# Editing an antibody Fv against a streptococcal MucBP protein

The target was a MucBP domain-containing protein from Streptococcus suis, of which the sequence used may represent only one domain. Its site combined strands and loops, presenting prolines, threonines and exposed backbone.

Target sequence: AHAPENGVVKEGEQTITYEYKEKVETPVVKTGSVVARYVIEGTEDEIADDKSVKPTDTPVDEPYGDTPPATITKDGKTYELVRTRTNEGDAPSNGTVVEGEQTITYEYKEKVETPV

Starting Fv: VH: DVQLQESGPSLVKPSQTLSLTCSVTGDSIKIGFLSWIRKFPGNRLEYMGYVTDDGDTLYNPSLKSRISITRDTSKNQYYLDLNSVTTEDTATYYCANFNLGYWGQGTLVTVSA VL: DIVLTQSPATLSVTPGNSVSLSCRASQSVNKYLHWYQQKSHESPRLLIKAASTLESGIPSRFSGSGSGTDFTLSINSVETEDFGMYFCQQSLQALFTFGGGTKLEIK

Predicted complex (target, then binder):
Amino acid sequence: AHAPENGVVKEGEQTITYEYKEKVETPVVKTGSVVARYVIEGTEDEIADDKSVKPTDTPVDEPYGDTPPATITKDGKTYELVRTRTNEGDAPSNGTVVEGEQTITYEYKEKVETPV
Amino acid sequence: DVQLQESGPSLVKPSQTLSLTCSVTGDSIKIGFLSWIRKFPGNRLEYMGYVTDDGDTLYNPSLKSRISITRDTSKNQYYLDLNSVTTEDTATYYCANFNLGYWGQGTLVTVSA
Amino acid sequence: DIVLTQSPATLSVTPGNSVSLSCRASQSVNKYLHWYQQKSHESPRLLIKAASTLESGIPSRFSGSGSGTDFTLSINSVETEDFGMYFCQQSLQALFTFGGGTKLEIK
């Protein structure tokens, strides 16, 4: 392949400085992802499919935000949102992407009829 | 470095639509999702909602039948429309970036007959 | 909604003294609690993010602590430019909410 080498001029040193072609590569961009999941309070039992909030290869520091449904219906039962879980390693519903996979965990409880 | 600035009318009559513009200058990559917040007389702050670069929105449930937040990416502008206003919508309106670290200067909107 | 309750509503202090402002959340927000200052006729200014991380450009006399439901903003050796309103805000859940504020005023 015919690829000429490129030179770079540095004016601040009052000299011309050449860079050789094989020296320059695009900077490696660190990436991450953000996934939301929906579990029964106090368990890891999922009640809905995971949601991709930010896909694989999202650049680090990209802002993200997610709003969970107030209720989820599964197998004829209605579950109500209780909280965004705050265990070690859980991500907030809003933030910035960090390297690796971040998981937002939303906890739900079954809505039960109120006793009279 | 990013700057946000709200613009629009300072006086709106009841039942009309309040329409505001947020203009963004500088490094717009720091915006992320663009938020609207208002401050009522008496210093209460209310988060109104946001729009993302992908056009996804979140609205405060107390406003969701009346609020629309949109964007024009070619102009780096974001818009707030609040329908059917009453005097209780009198407030200073702010736009802010995703982590509420950059705020516009605010614009007072008075709803009065 | 996550309710944030700030106390006291008003705090009078002589410049040079230190103060602490309280914010309590109705449910855990982990560390996703942020502090803002708002002076008269100005926009809110982010001071502390994620409970304890000082925002760039904010004087080191400001500090934040806490996690979960109890949070504190501390101002060591209050200066005259520090008087104004202080708000906490949570970002754990997407309907962001603010506290009612603490007015810091000269004694």
């Amino acid at each position: 392949a015919h690829a000429p080498e490129n030179g770079v001029v540095k004016e601040g040193e009052q000299t011309i400085t050449y860079e050789y072609k094989e020296k320059v590569e695009t900077p490696v961009v660190k990436t991450g992802s953000v996934v939301a999941r929906y579990v029964i309070e106090g368990t890891e039992d999922e009640i809905a499919d995971d949601k991709s909030v930010k896909p694989t290869d999202t650049p680090v520091d990209e802002p993200y935000g997610d709003t969970p449904p107030a209720t989820i219906t599964k197998d004829g039962k209605t579950y109500e949102l209780v909280r965004t879980r705050t265990n070690e390693g859980d991500a907030p519903s809003n933030g910035t992407v960090v390297e690796g996979e971040q998981t937002i965990t939303y906890e739900y409880k079954e809505k039960v009829e109120t006793p009279v | 470095d990013v700057q946000l600035q709200e613009s629009g009318p300072s006086l709106v009559k009841p039942s009309q639509t309040l329409s505001l513009t947020c203009s963004v200058t500088g490094d717009s990559i720091k915006i992320g999702f663009l938020s609207w917040i208002r401050k009522f007389p008496g210093n209460r702050l209310e988060y109104m909602g946001y729009v993302t670069d992908d056009g996804d929105t979140l609205y405060n449930p107390s406003l969701k039948s009346r609020i629309s937040i949109t964007r024009d990416t070619s102009k780096n502008q974001y818009y707030l429309d609040l329908n059917s206003v009453t005097t209780e919508d009198t407030a200073t309106y702010y736009c802010a970036n995703f982590n509420l670290g950059y705020w516009g200067q605010g614009t007072l909107v008075t709803v009065s007959a | 909604d996550i309710v944030l309750t700030q106390s006291p509503a008003t705090l009078s202090v002589t410049p040079g003294n230190s103060v602490s402002l309280s914010c309590r959340a109705s449910q855990s927000v982990n560390k996703y609690l942020h502090w803002y200052q708002q002076k008269s006729h100005e926009s809110p200014r982010l001071l502390i993010k994620a409970a304890s991380t000082l925002e760039s450009g904010i004087p080191s006399r400001f500090s934040g602590s806490g996690s979960g439901t109890d949070f504190t903003l501390s101002i060591n050796s209050v200066e005259t430019e520090d008087f104004g309103m202080y708000f906490c805000q949570q970002s754990l859940q997407a309907l962001f909410t603010f506290g009612g504020g603490t007015k810091l005023e000269i004694k």

Numbering runs sequentially along each chain and follows no antibody scheme; binder residues carry VH or VL, and those without a prefix belong to the target. All structures and outcomes came from computational prediction, and nothing was measured in a laboratory. Each round edited the best design so far, the incumbent, and was judged against it.

## CDR-L3 and the Thr84–Asn94 segment

In round 1, VL Q93D was favored by the calculation and was retained. The glutamine had rested against Thr84 and hydrogen-bonded to its backbone. The aspartate also bonded to Thr84, while its own backbone gained a bond to Asn94. The shorter side chain may have seated the loop better, outweighing a lost bond between VL Asn30 and the Thr86 backbone.

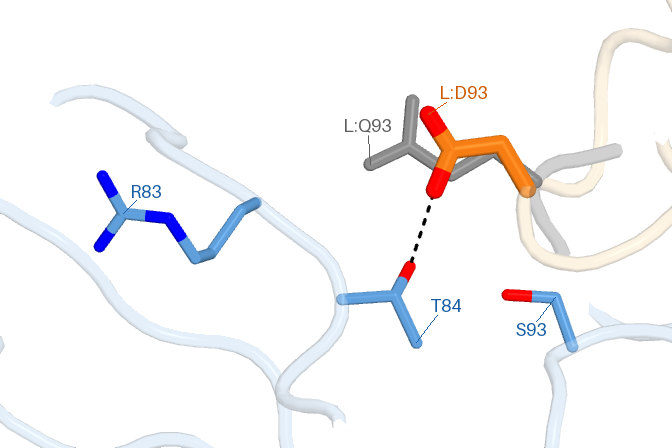
VL Q93D is shown near Arg83, Thr84 and Ser93, with the old side chain gray, the new one orange and target residues blue. These views use one predicted model apiece and draw its polar contacts as dashes; the text goes by what most predictions agree on, which may be fewer bonds.

Round 2 combined VH D53Y + VH G101S + VL F96Y; computed binding went up, and all three were carried forward. Neither new VH residue touched the target steadily. VL Tyr96 lay against Asn94 as the phenylalanine had, and the VL Ala94 backbone gained a hydrogen bond to Asn94. No single edit could be credited.

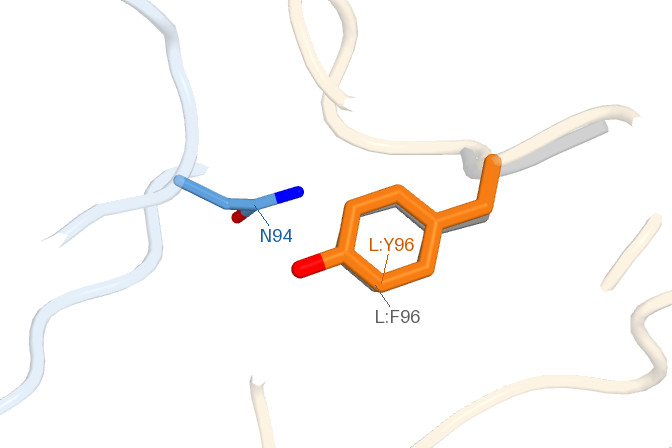
VL F96Y is shown beside Asn94.

## CDR-L1 at Thr86 and Pro92

VL N30E, in round 3, was strongly disfavored. The asparagine had packed against Thr86, but the variant could not be placed reliably on the target. Added length or negative charge may have been poorly tolerated beside this loop.

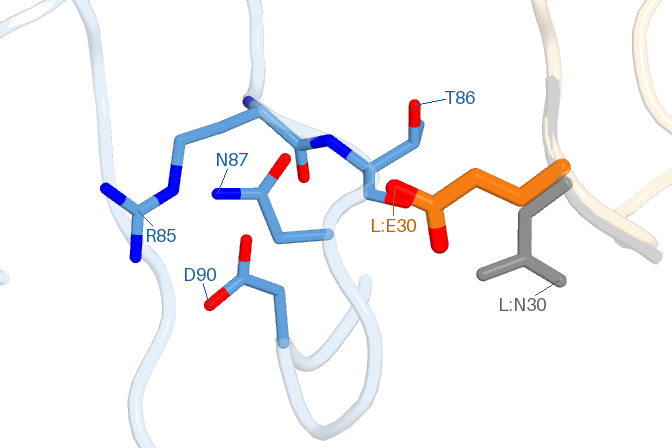
VL N30E is overlaid on the earlier pose, near Arg85, Thr86, Asn87 and Asp90.

With VL Y32R in round 4, the Fv was predicted to bind much more weakly. The tyrosine had lain against Pro92, and without it no dependable binding mode emerged. Aromatic faces pair well with proline rings, a fit that a flexible, charged arginine probably could not reproduce.

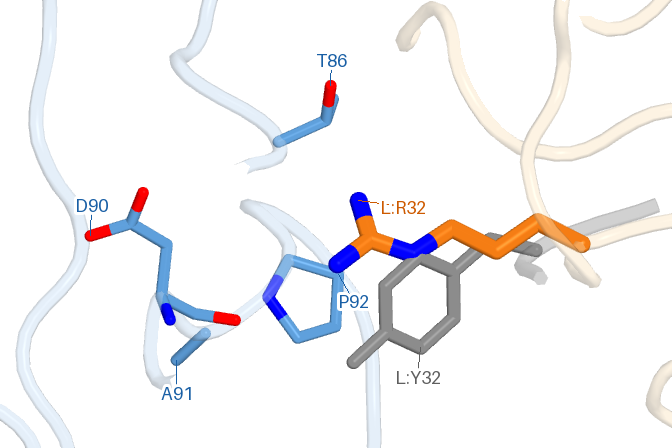
VL Y32R is shown with Thr86, Asp90, Ala91 and Pro92.

Round 5, VL V29S + VL Y32V + VL L92Y, was computed to be highly unfavorable. VL Val29 had only grazed Thr86, whereas VL Leu92 had packed against Thr84, Thr86 and Pro92 and bonded to Ser93 through its backbone. Both partners of Pro92 thus changed together, and the uncertain pose left the responsible edit unidentified.

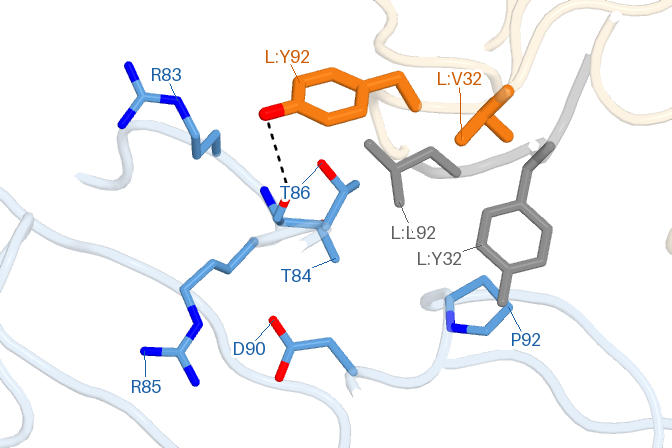
VL L92Y + VL Y32V are shown near Thr84, Thr86 and Pro92.

## CDR-H1 and the Pro63 strand

In round 6, VH G32R lowered computed binding. The glycine had scarcely reached Pro63; the arginine packed against it and formed a salt bridge with Glu62. Meanwhile VH Phe33 exchanged Asn94 for Pro63, suggesting that an attractive charge pair did not repay the cost of fitting a side chain here.

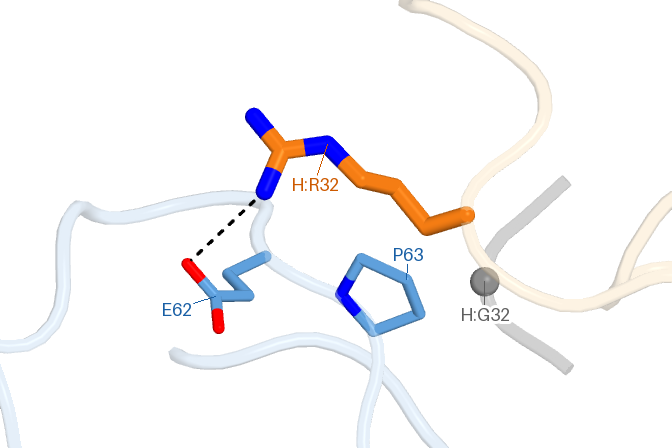
VH G32R is shown with Glu62 and Pro63.

The calculation strongly disfavored VH F33H + VH L58Y + VL Y32V in round 7. The original residues had covered separate patches: VH Phe33 met Tyr64, Gly65 and Asn94, VH Leu58 met Thr67, and VL Tyr32 met Pro92. No reliable complex was obtained, and any of the edits could have contributed.

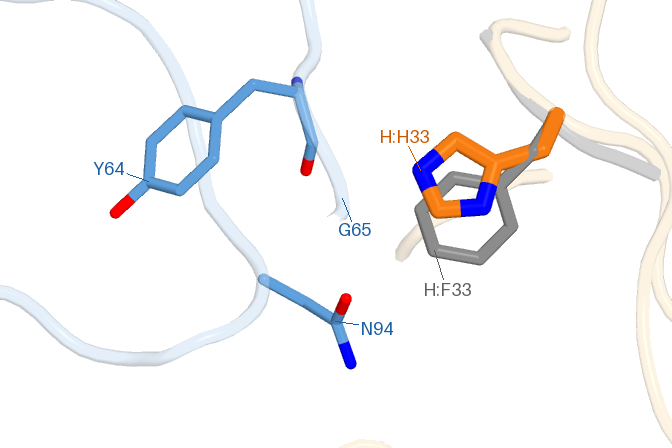
VH F33H is superposed on the earlier pose, beside Tyr64, Gly65 and Asn94.

## Side chains facing the target's loops and Tyr64

Round 8 introduced VL S28H + VL A94H, which was predicted to bind more tightly and became the incumbent. VL His28 packed against and hydrogen-bonded to Thr86, as the serine had. VL His94 preserved the alanine's Thr67 contact and backbone bond to Asn94, but also reached Pro68. That extra packing was a plausible cause, although this round alone could not separate the edits.

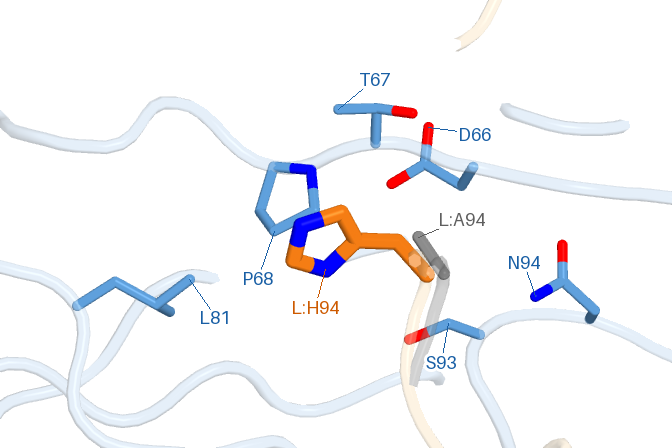
VL A94H is shown among Asp66, Thr67, Pro68, Ser93 and Asn94.

In round 9, VH L58I + VL Y32H was computed to be unfavorable. The isoleucine made only marginal contact with Thr67, and although VL His32 still met Pro92, VL His94 lost its backbone bond to Asn94. Either the altered branching or the smaller, more polar ring could have been responsible.

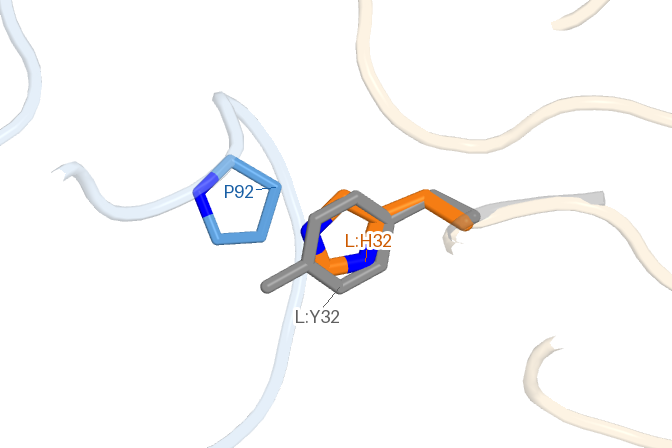
VL Y32H is shown against Pro92.

Computed binding also went down with VL Y32F in round 10. The ring still packed against Pro92, so the contacts did not explain the loss. The result implied some role for the tyrosine hydroxyl, though the penalty was milder than with arginine.

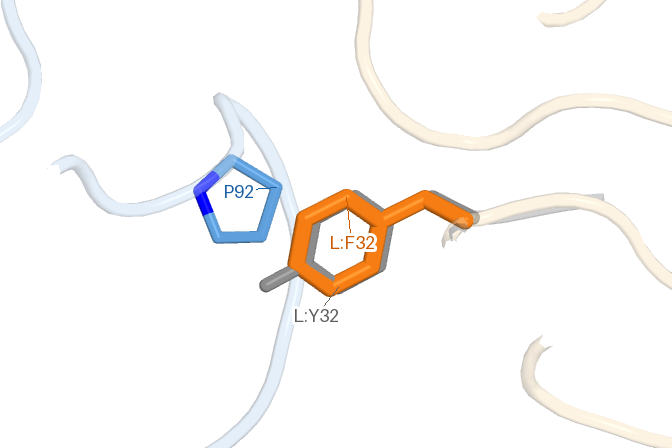
VL Y32F is shown beside Pro92.

Round 11, VH F33L, was strongly disfavored by the calculation. The incumbent's phenylalanine had packed against Tyr64 and Asn94, whereas leucine merely brushed Gly65 and Asn94, and the backbone bond from VL His94 to Asn94 disappeared. Hydrophobicity alone was apparently insufficient without the broad, flat ring.

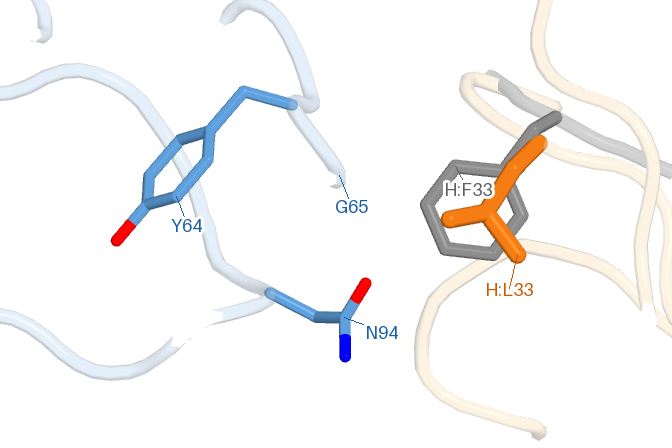
VH F33L is shown with Tyr64, Gly65 and Asn94.

## The first and third loops of both chains

VH G32H + VL H28L + VL S91N reduced computed binding in round 12. VH His32 found no stable partner, VL Leu28 gave up the hydrogen bond and most of the contact with Thr86, and VL Asn91, like the serine, only skimmed Pro92 and Asn94. VH Tyr50 gained a hydrogen bond to Asn94, but VH Phe33 moved from Asn94 to Pro63, VH Leu58 left Thr67 and VH Phe98 left Pro63. VH Asp54 also approached the like-charged Glu62, so several causes were possible.

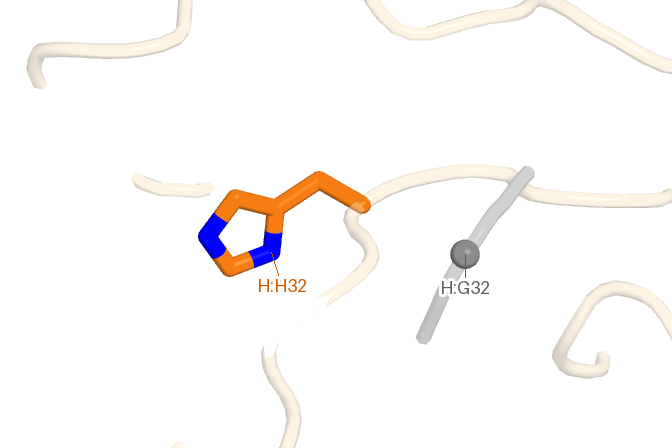
VH G32H is shown with the old binder laid onto the new pose and no target residue near enough to draw.

Round 13 tested the reversion VL H28S, which left computed binding essentially unchanged, and the incumbent kept its histidine. Both residues packed against Thr86 and hydrogen-bonded to it. Their equivalence pointed to VL A94H as the source of the gain in round 8.

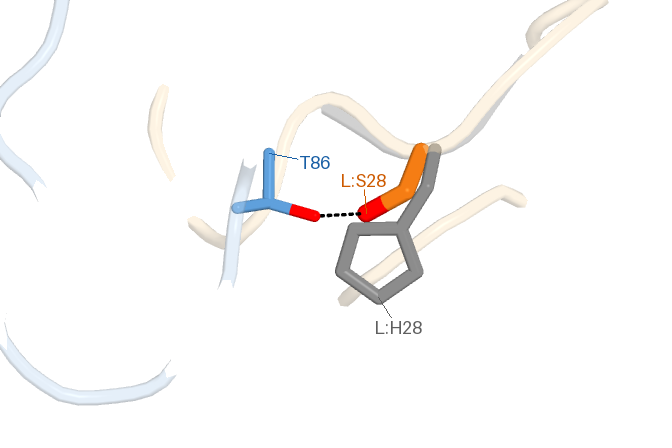
VL H28S is shown next to Thr86.

In round 14, VH G32S + VL N30D + VL Y32L was predicted to bind far more weakly. The side chains that had met Thr86 and Pro92 from VL positions 30 and 32 were both replaced, and the pose became uncertain. This echoed the earlier penalties for an acid at the former and ring loss at the latter, without isolating either.

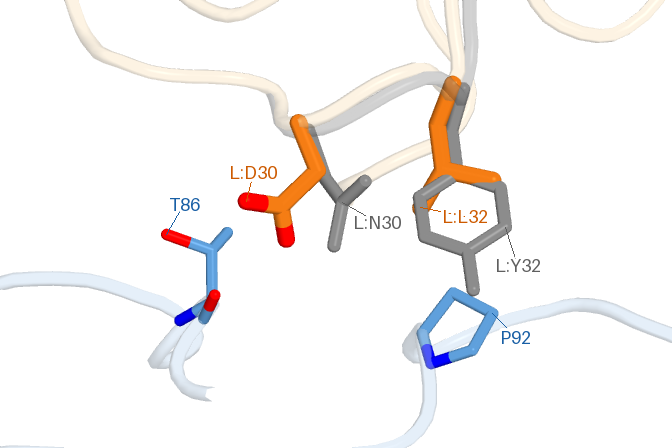
VL Y32L + VL N30D are overlaid on the earlier pose, with Thr86 and Pro92.

VH G32E was disfavored in round 15. The glutamate packed against Pro63, while VH Phe33 traded Asn94 for Pro63, VH Phe98 traded Thr96 for Gly95, and VH Leu58 lost Thr67. Since both charges had now been disfavored here, glycine's small size or backbone freedom seemed the likelier requirement.

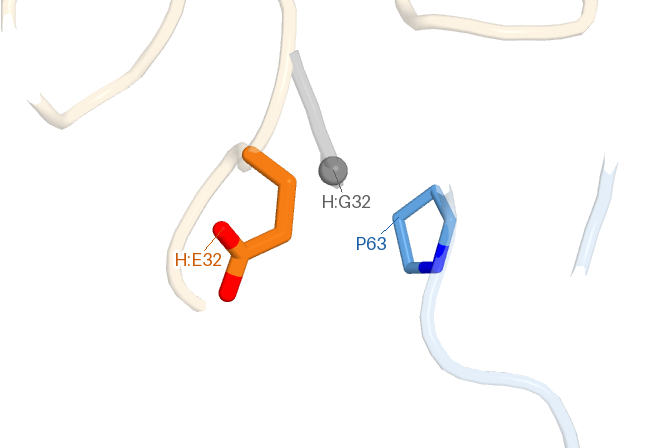
VH G32E is shown beside Pro63.

In round 16, VH N99I was computed to be favorable and was adopted. Neither side chain contacted the target steadily, so the effect was presumably indirect, perhaps through the shape of CDR-H3. VH Phe33 and VH Tyr53 gained packing against Pro63, and VH Phe98 exchanged Thr96 for Tyr64. VH Phe33 also left Asn94 and VH Leu58 left Thr67, so those same losses were unlikely to explain the earlier setbacks on their own.

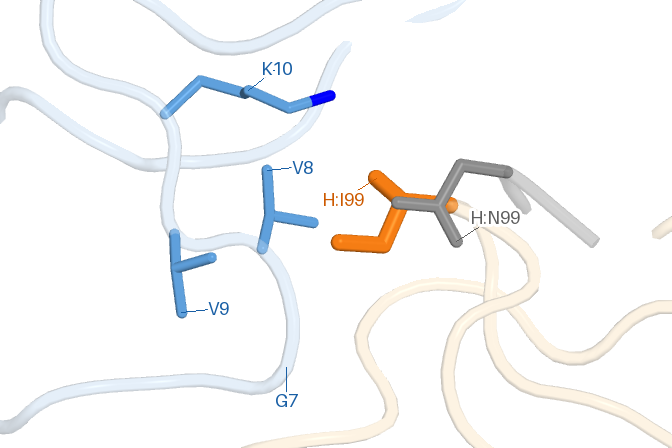
VH N99I is shown with the target's Gly7, Val8, Val9 and Lys10.

## The interface as a whole

The best design was the product of round 16, strongly favored over the start by the calculation and modelled with a confident interface. It carried VH D53Y + N99I + G101S and VL S28H + Q93D + A94H + F96Y.

Final Fv: VH: DVQLQESGPSLVKPSQTLSLTCSVTGDSIKIGFLSWIRKFPGNRLEYMGYVTYDGDTLYNPSLKSRISITRDTSKNQYYLDLNSVTTEDTATYYCANFILSYWGQGTLVTVSA VL: DIVLTQSPATLSVTPGNSVSLSCRASQHVNKYLHWYQQKSHESPRLLIKAASTLESGIPSRFSGSGSGTDFTLSINSVETEDFGMYFCQQSLDHLYTFGGGTKLEIK

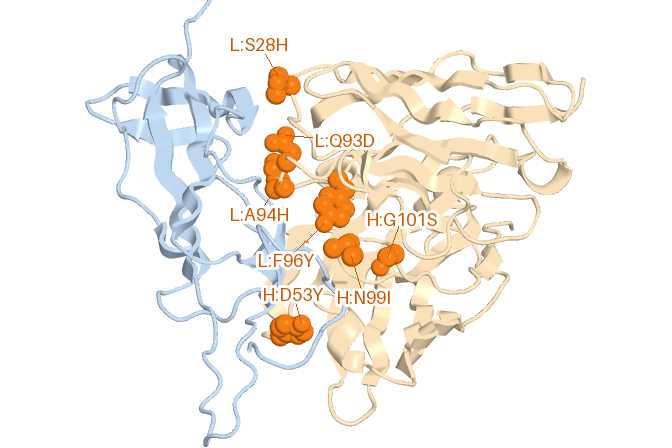
The whole final complex is shown with the target pale blue, the binder pale orange and side chains that differ from the start as orange spheres.

The predictions favored a CDR-L3 that hydrogen-bonded through its backbone to Ser93 and Asn94. Its side chains comprised a hydrophobic VL Leu92 across Thr84, Thr86 and Pro92, a short polar VL Asp93 at Thr84, VL His94 over Thr67 and Pro68, and an aromatic VL residue 96 against Asn94. In CDR-L1, they favored tyrosine at VL 32 for Pro92, with a neutral VL Asn30 and either serine or histidine at VL 28 for Thr86. Around Pro63 and Tyr64, the preferred design gathered the rings of VH Phe33, VH Tyr53 and VH Phe98, apparently helped by VH Ile99.

The predictions argued against removing the ring at VH 33, replacing VL Tyr32 even with phenylalanine, placing an acid at VL 30, or putting a large side chain in place of VH Gly32, even one that added a salt bridge.